Designing a minibinder against TusB

The target was TusB, a subunit of a sulfur transfer complex from Enterobacterales. The binder was a helical miniprotein of 75 residues. All structures and binding outcomes described here came from computation, and none was measured.

Target sequence: MLHLIMSSPVTLDMDYLETFIGQTDDILLLQDAVYAGVANSHYFSKLIAKKQSGFYVLKEDAQARGITALLGPKFQLISYQQFVELTVKHSKQITW

Starting binder sequence: MSERERRYLRRAVELVRELERALHRARKSSGSLSEEDLREIRSLFVLIEAFFRAIRDMGVSPEEFFRRIEAELEQ

This is the structural model for those sequences.
């Protein structure tokens, strides 16, 4: 399952969202949701503690917001091509 | 067509079909679109746009990719 998160983490119920994300799922932060990937922001704290990989941020959205250097160590910056590969890999997505 | 292009085409066709279904549901709701419907439609446009950006970056003609999508939808 691919989780597309496009809303600001301030407006989302992040604790609720974390209950739907499985160990083999991938998370891609887009638009204002990229702020949830900032180190020590405490968003995704439970998932970061137990999930080993699958945390992504669209490079263009992070660059536009000036936070690329602030991302936590598990969040990987990805290109549009890598974004498309995630959508091919999973064949299903959920948008938050 | 390469295997990567074939995978991209198949997925893009699925997303376009999802968009068509989402637009059809929104029309049946007559009156106002729900926030959930708008979020779904917006996300599908974002996904489809990402395919065209990726295809262009790979040096594949976006116009040819669009024609192939159209051909698949006519099946």

The site on the target comprised a helix running through Tyr80 to Val88, the C-terminal strand around Gln93 and Thr95, and neighbouring residues such as Leu4 and Met6. In the starting model, the binder's first helix placed Arg7, Tyr8 and Arg11 along the target's Glu85, Thr87 and Val88. Its second helix spanned the site, from Arg39 at the target's strand to Met58 beside the target's Gln81. Each variant was made from the current lead, the best design up to that point, and compared with it.

The first variant changed Ala22 to Leu, Glu40 to Asp, Leu47 to Met and Arg56 to Glu, and the predicted outcome was a gain of affinity. Binder positions 22 and 56 had no lasting contact with the target before or after. In the second helix, Asp40 newly brushed the target's Thr95, while Met47 lay against the target's Leu4, Phe83, Thr87 and Gln93, just as leucine had. The binder's Arg11 also gained a hydrogen bond to the backbone of the target's His90. Flexible methionine may have fitted this largely nonpolar patch more comfortably, but no single edit could be credited. All four were carried forward.

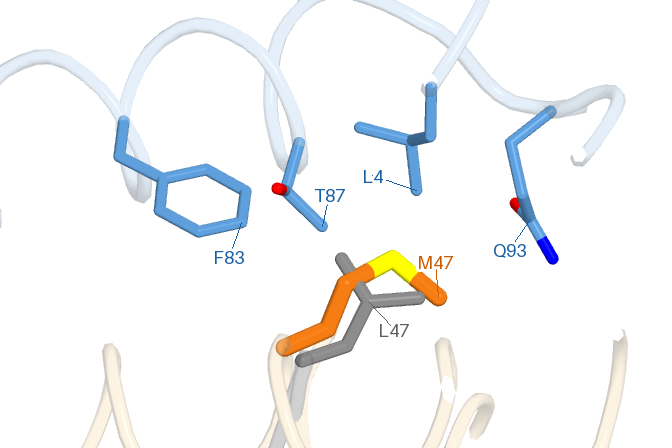
Leu47 to Met beside the target's Leu4, Phe83, Thr87 and Gln93, with the old side chain in gray, the new one in orange and target residues in blue. Each close-up shows one of several predicted models, with close polar atoms joined by dashes; the text follows the consensus of the predictions, so the two can differ.

Given Glu36 to Gln, the binder was predicted to bind the target better. The glutamate, early in the second helix, had made no persistent contact, whereas glutamine formed a hydrogen bond to the backbone of the target's Thr95. The binder's Arg42 also gained a hydrogen bond to the target's Gln31. An amide can donate hydrogen bonds as well as accept them, which probably suited an exposed stretch of backbone better than a carboxylate did. This variant became the current lead.

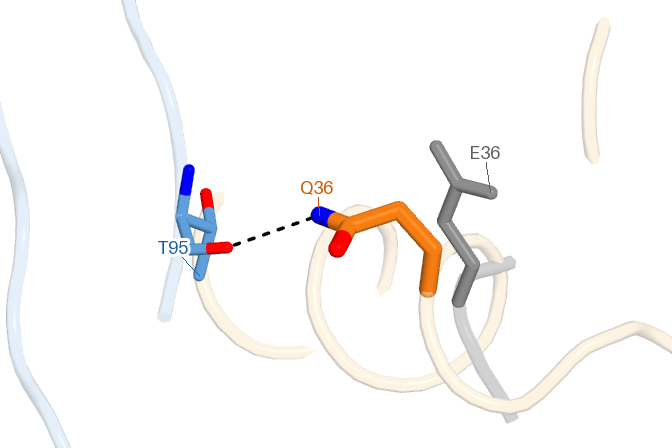
Glu36 to Gln, shown with the target's Thr95.

Once Ser43 was changed to Gly, the binder was expected to grip more tightly than the current lead. Serine had rested against the target's Thr95 and formed a hydrogen bond with it, while glycine only grazed the target's Leu4, Met6 and Thr95. The gains appeared nearby: binder Gln36 settled against target Ile94, and binder Arg39 and Asp40 both made hydrogen bonds to the Thr95 backbone. Removing the side chain plausibly let the second helix sit closer to the strand, outweighing both the lost bond and glycine's usual cost to helix stability. The edit was kept.

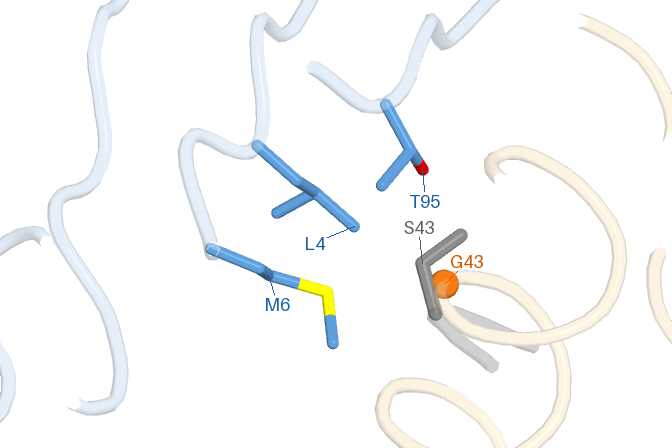
Ser43 to Gly, shown with the target's Leu4, Met6 and Thr95.

For Arg42 to Asn, Leu44 to Ile, Val46 to Met and Ala54 to Asp together, the prediction was a large loss of affinity. The variant could not be placed reliably on the target, so only the old contacts offered clues. Arg42 had reached the target's Met6 and Gln31, Leu44 had skimmed its Gln93, Val46 had met its Met6 and Phe83, and Ala54 had sat against its Gln81 and Val84. Crowding at position 46 or a charge beside the target's valine could have been responsible, but the causes could not be separated. The edits were dropped.

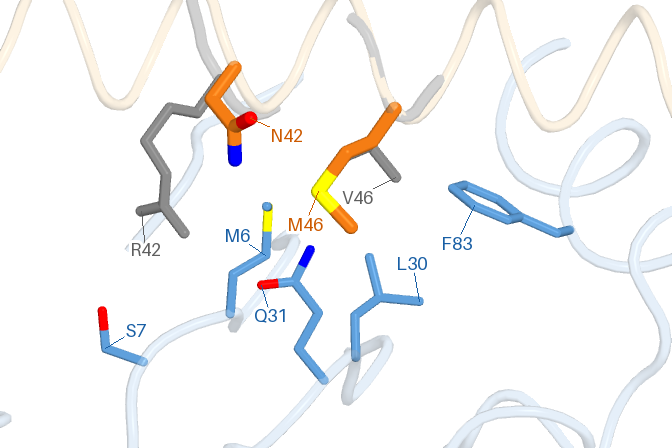
Val46 to Met and Arg42 to Asn, laid onto the earlier design's pose, with the target's Met6, Ser7, Leu30, Gln31 and Phe83.

With Arg4 changed to Tyr, the binder was predicted to bind worse. Near the start of the first helix, the arginine had only lightly touched the target's Gln81 and Glu85. Tyrosine made a hydrogen bond to Glu85, but binder Arg7 lost its salt bridge to that residue while gaining contact with target Val88. Binder Tyr8 also lost its hydrogen bond to target Gln81. The ring seemed to disturb a more valuable charge pair, and Arg4 was retained.

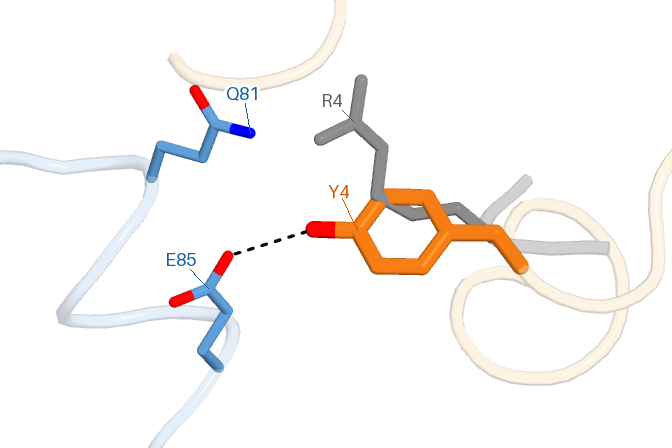
Arg4 to Tyr, shown with the target's Gln81 and Glu85.

After Arg4 to Asn, Met47 to Ile, Ala50 to Gln and Ala54 to Ser, the modelled grip was about as tight as that of the current lead. Asn4 was out of reach of the target, and Ile47 held the target's Leu4 and Phe83 while exchanging Gln93 for Thr87. Gln50 kept target Phe83 but lost Tyr80, and Ser54 kept target Val84 but lost Gln81. Binder Tyr8 also gave up its bond to Gln81. New contacts may have compensated, including binder Leu15 against target Thr87 and a salt bridge from binder Arg53 to target Glu60. The current lead stayed.

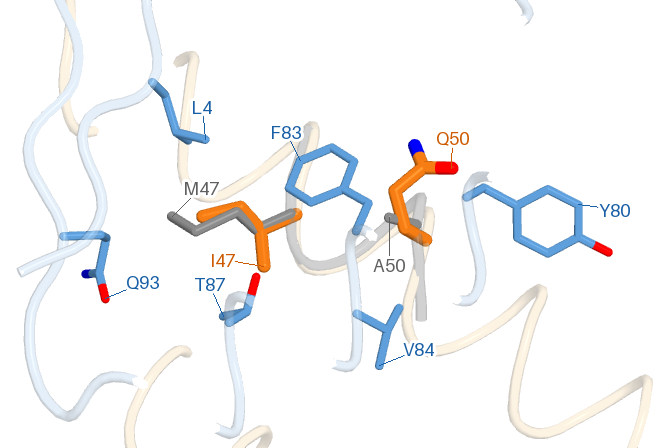
Met47 to Ile and Ala50 to Gln, shown with the target's Leu4, Tyr80, Phe83, Val84, Thr87 and Gln93.

For Arg53 to Lys, the predicted outcome was essentially no change in affinity. Both side chains extended from the second helix to lie against the target's Tyr80, and lysine added a hydrogen bond to it. A bond at the edge of an interface competes with water, which may be why it brought no clear benefit. The edit was not adopted.

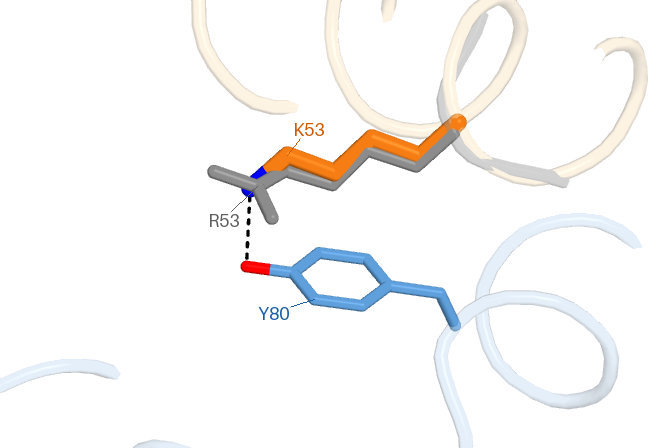
Arg53 to Lys, shown with the target's Tyr80.

Given Ile48 to Leu, the binder was expected to bind much as before. Neither residue at this second-helix position engaged the target, and the swap preserved size and nonpolar character, so it presumably altered little. Ile48 remained.

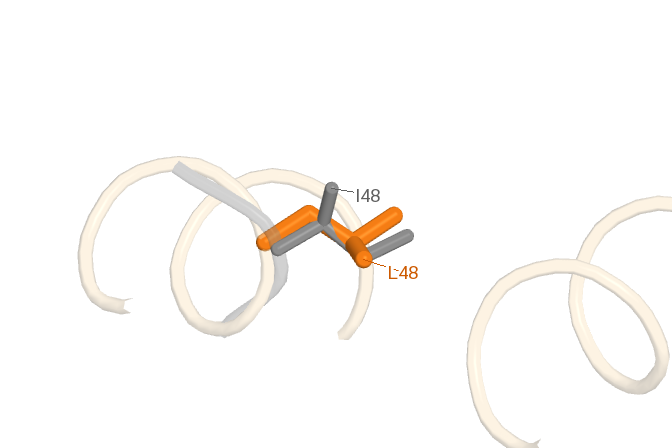
Ile48 to Leu, with no target residue close enough to be drawn.

Once Arg4 to Tyr, Arg11 to Gln, Ala50 to Gly and Phe51 to Leu were made, the predicted grip was far looser than that of the current lead. No dependable binding arrangement emerged. Arg11 had made hydrogen bonds to the target's Gln93 and to the backbone of its Thr87 and His90, a spread that glutamine could hardly cover. Ala50 had contacted the target's Tyr80 and Phe83, and Phe51 its Val84, Thr87 and Val88. Shrinking these central side chains probably added to the cost already seen with Tyr4, though their shares were unknown. The variant was discarded.

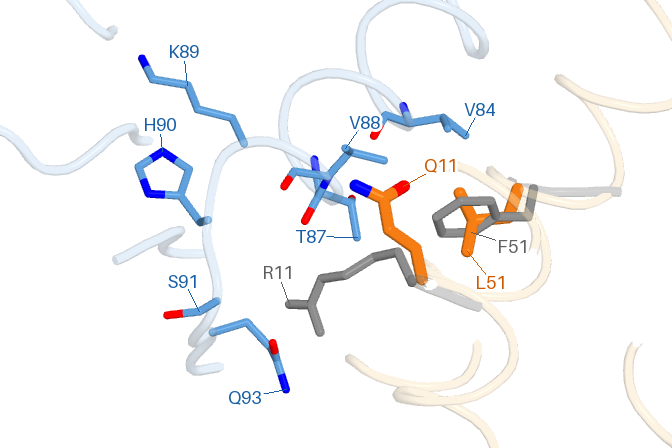
Arg11 to Gln and Phe51 to Leu, laid onto the earlier design's pose, with the target's Val84, Thr87, Val88, Lys89, His90, Ser91 and Gln93.

For Arg7 to Phe, the computed outcome was a large loss of affinity. The salt bridge from the first helix to the target's Glu85 disappeared, and phenylalanine found no stable partner. Binder Tyr8, Arg11 and Phe51 also lost contacts with the target's Gln81, Ser91 and Thr87, respectively. A nonpolar ring cannot pair with a carboxylate, and the wider losses suggested that the arginine had helped to seat its neighbours. Arg7 was kept.

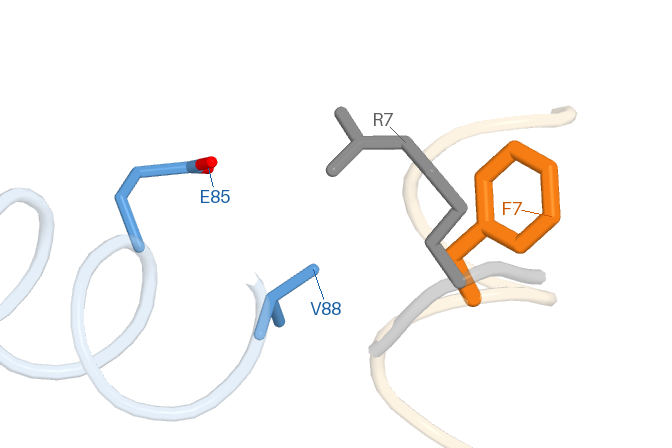
Arg7 to Phe, shown with the target's Glu85 and Val88.

With Met58 changed to Ser, the binder was predicted to bind worse. Methionine, at the end of the second helix, had just reached the target's Gln81, and serine fell short of it. So faint a contact did not fully explain the result. The edit was set aside.

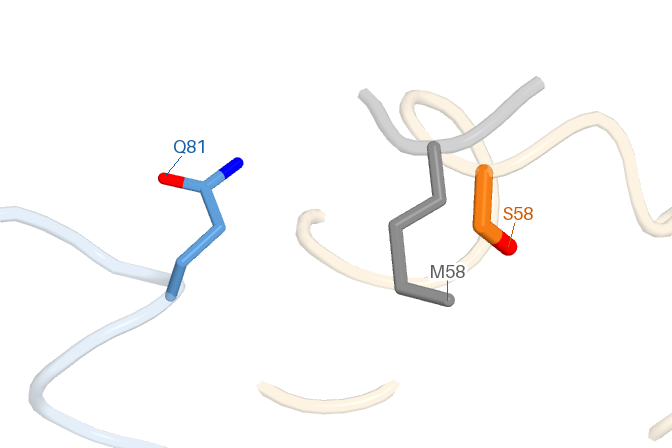
Met58 to Ser, shown with the target's Gln81.

After Glu18 to Ala, Asp40 to Glu, Arg42 to Phe and Met47 to Ile, the expected grip was looser than that of the current lead. Ala18 lost a marginal contact with target Gln93, while Ile47 kept methionine's partners and added target Thr87. Phe42 lay against the target's Met6 and Gln31 but could not make arginine's hydrogen bond. Glu40 lacked aspartate's bond to the target's Thr95 backbone, binder Gln36 let go of Ile94 and Thr95, and binder Tyr8 lost its bond to target Gln81. Weaker attachment to the strand was a plausible cause, though no edit was isolated. None was carried forward.

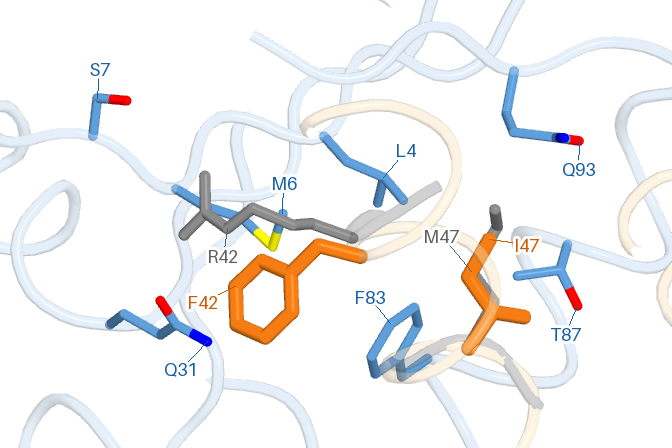
Met47 to Ile and Arg42 to Phe, shown with the target's Leu4, Met6, Ser7, Gln31, Phe83, Thr87 and Gln93.

For Glu18 to Ile, the prediction was about the same affinity. Both residues, in the first helix, merely brushed the target's Gln93. Since a nonpolar side chain served as well as an acidic one, this contact appeared to contribute little. Glu18 stayed.

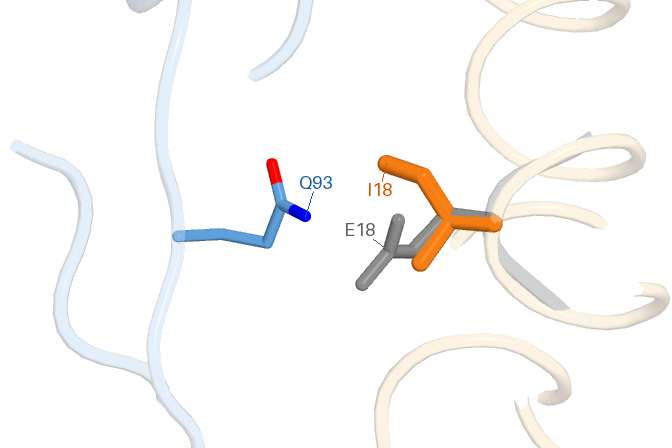
Glu18 to Ile, shown with the target's Gln93.

Given Phe51 to Asn, the binder was predicted to bind worse. From the second helix, the ring had covered the target's Val84, Thr87 and Val88, whereas asparagine reached only Val84. Binder Tyr8 lost contacts with target Gln81 and Val88, and binder Arg11 lost its bond to the His90 backbone, although Arg7 and Arg11 picked up contacts with target Val88 and Thr87. A small polar amide was probably poor cover for this methyl-rich surface. Phe51 was retained.

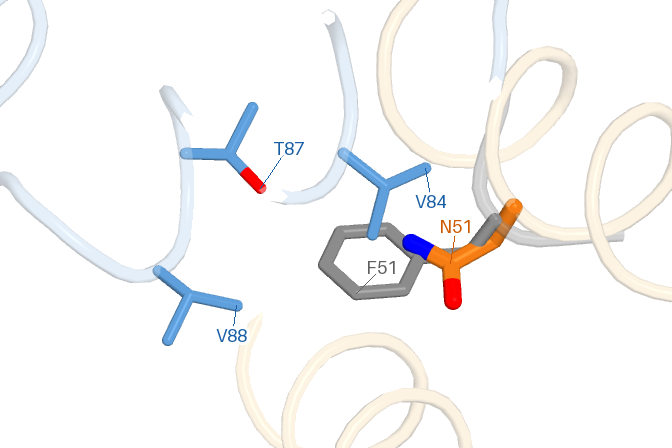
Phe51 to Asn, shown with the target's Val84, Thr87 and Val88.

Once Arg4 was changed to Met, the binder was expected to grip about as tightly as the current lead. Methionine grazed the target's Gln81 but no longer Glu85. Binder Arg7 kept its salt bridge and gained contact with target Val88, while binder Tyr8 lost its bond to Gln81. Neither that bond nor a charge at position 4 seemed essential. The edit was not taken up.

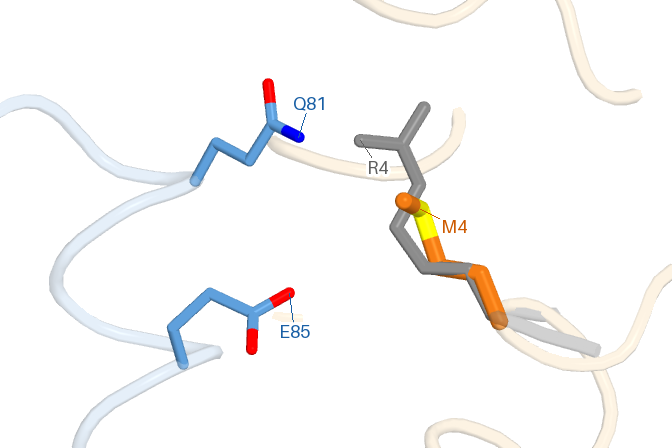
Arg4 to Met, shown with the target's Gln81 and Glu85.

For Arg4 to Lys, the predicted affinity was again little changed. Lysine kept the positive charge and the glancing contacts with the target's Gln81 and Glu85, and binder Tyr8 once more lost its bond to Gln81. As with asparagine and methionine, the Arg7 salt bridge survived, which probably mattered more. The current lead stood.

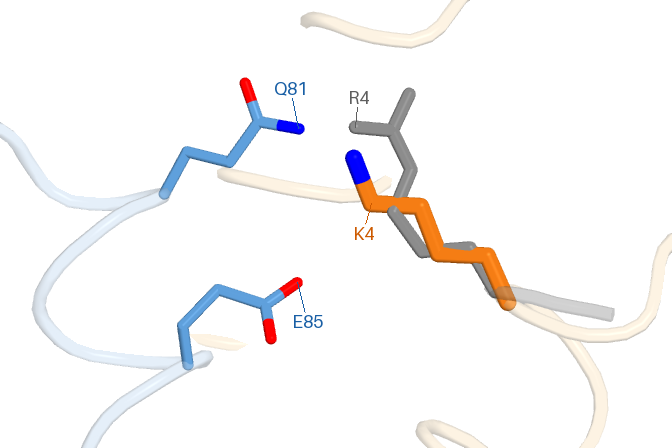
Arg4 to Lys, shown with the target's Gln81 and Glu85.

With Arg53 changed to Gln, the binder was predicted to bind about equally well. Glutamine rested against the target's Tyr80 as arginine had. Together with the lysine variant, this suggested that reaching the ring was enough and that charge was optional. Arg53 stayed.

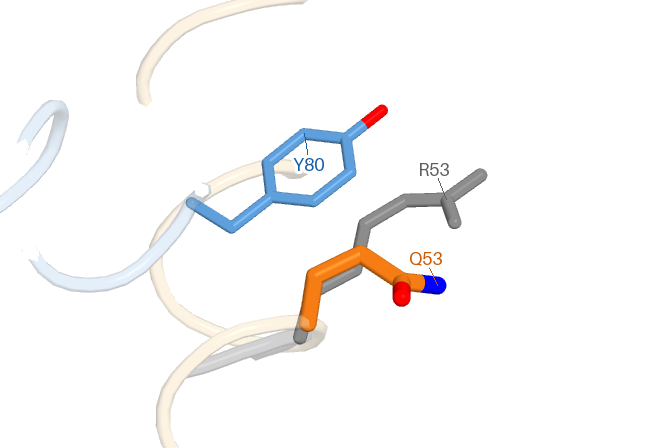
Arg53 to Gln, shown with the target's Tyr80.

After Arg4 to Tyr, Glu18 to Asp, Asp40 to Lys and Arg53 to Tyr, the modelled grip was looser than that of the current lead. Asp18 still skimmed target Gln93, and Tyr53 still met target Tyr80. Lys40, however, lost the bond to the target's Thr95 backbone, and binder Gln36 left Ile94. Tyr4 made no lasting contact, yet binder Arg7 again gave up its salt bridge while touching target Val88, and binder Tyr8 lost its bond to Gln81. Tyr4 had been unfavorable alone, so the share of the other edits was uncertain. The variant was dropped.

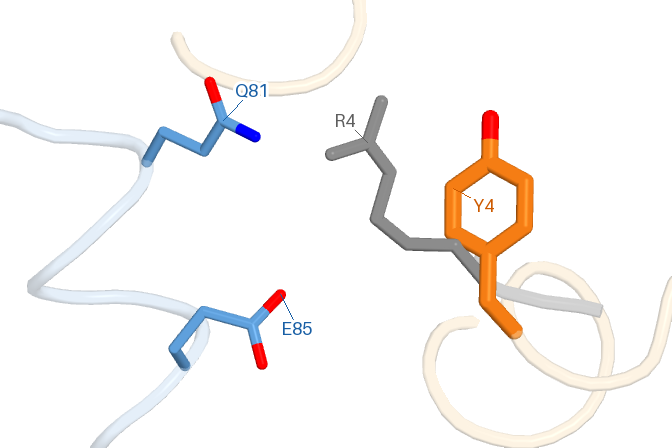
Arg4 to Tyr, shown with the target's Gln81 and Glu85.

The best design overall was the third variant, carrying Ala22 to Leu, Glu36 to Gln, Glu40 to Asp, Ser43 to Gly, Leu47 to Met and Arg56 to Glu. It was predicted to bind far better than the starting design, with a confidently modelled interface.

Final binder sequence: MSERERRYLRRAVELVRELERLLHRARKSSGSLSEQDLRDIRGLFVMIEAFFRAIEDMGVSPEEFFRRIEAELEQ

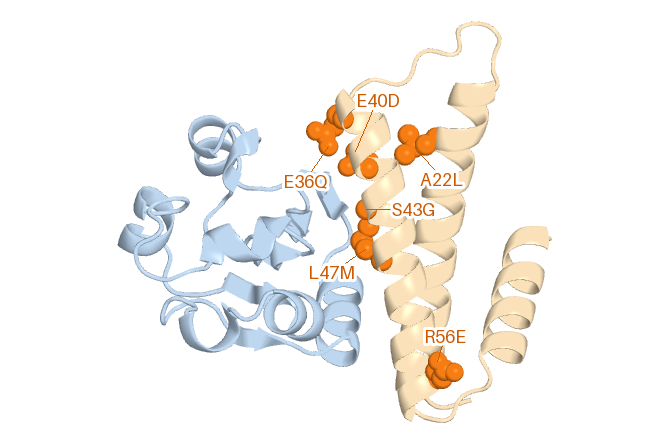
The whole final complex, with the target in pale blue, the binder in pale orange and side chains that differ from the start as orange spheres.

Along the target's helix, the predictions favored arginine at binder position 7 to pair with Glu85, and a large nonpolar side chain, Phe51, over Val84, Thr87 and Val88. Binder Tyr8 and Arg11 also carried many contacts there, while binder Val46, Met47, Ala50 and Ala54 covered the surface around the target's Leu4, Met6, Phe83 and Val84, though none of these was tested alone. At the target's strand, the predictions favored glycine at binder position 43 and glutamine at 36, with Arg39 and Asp40 joining in hydrogen bonds to the Thr95 backbone. Binder positions 18, 48 and 53 tolerated the single edits tried, and position 4 accepted lysine or methionine. The predictions argued against aromatic rings at binder positions 4 and 7, a small polar residue at 51 or 58 and, less certainly, longer side chains at 40 or combinations that reshaped several central contacts at once.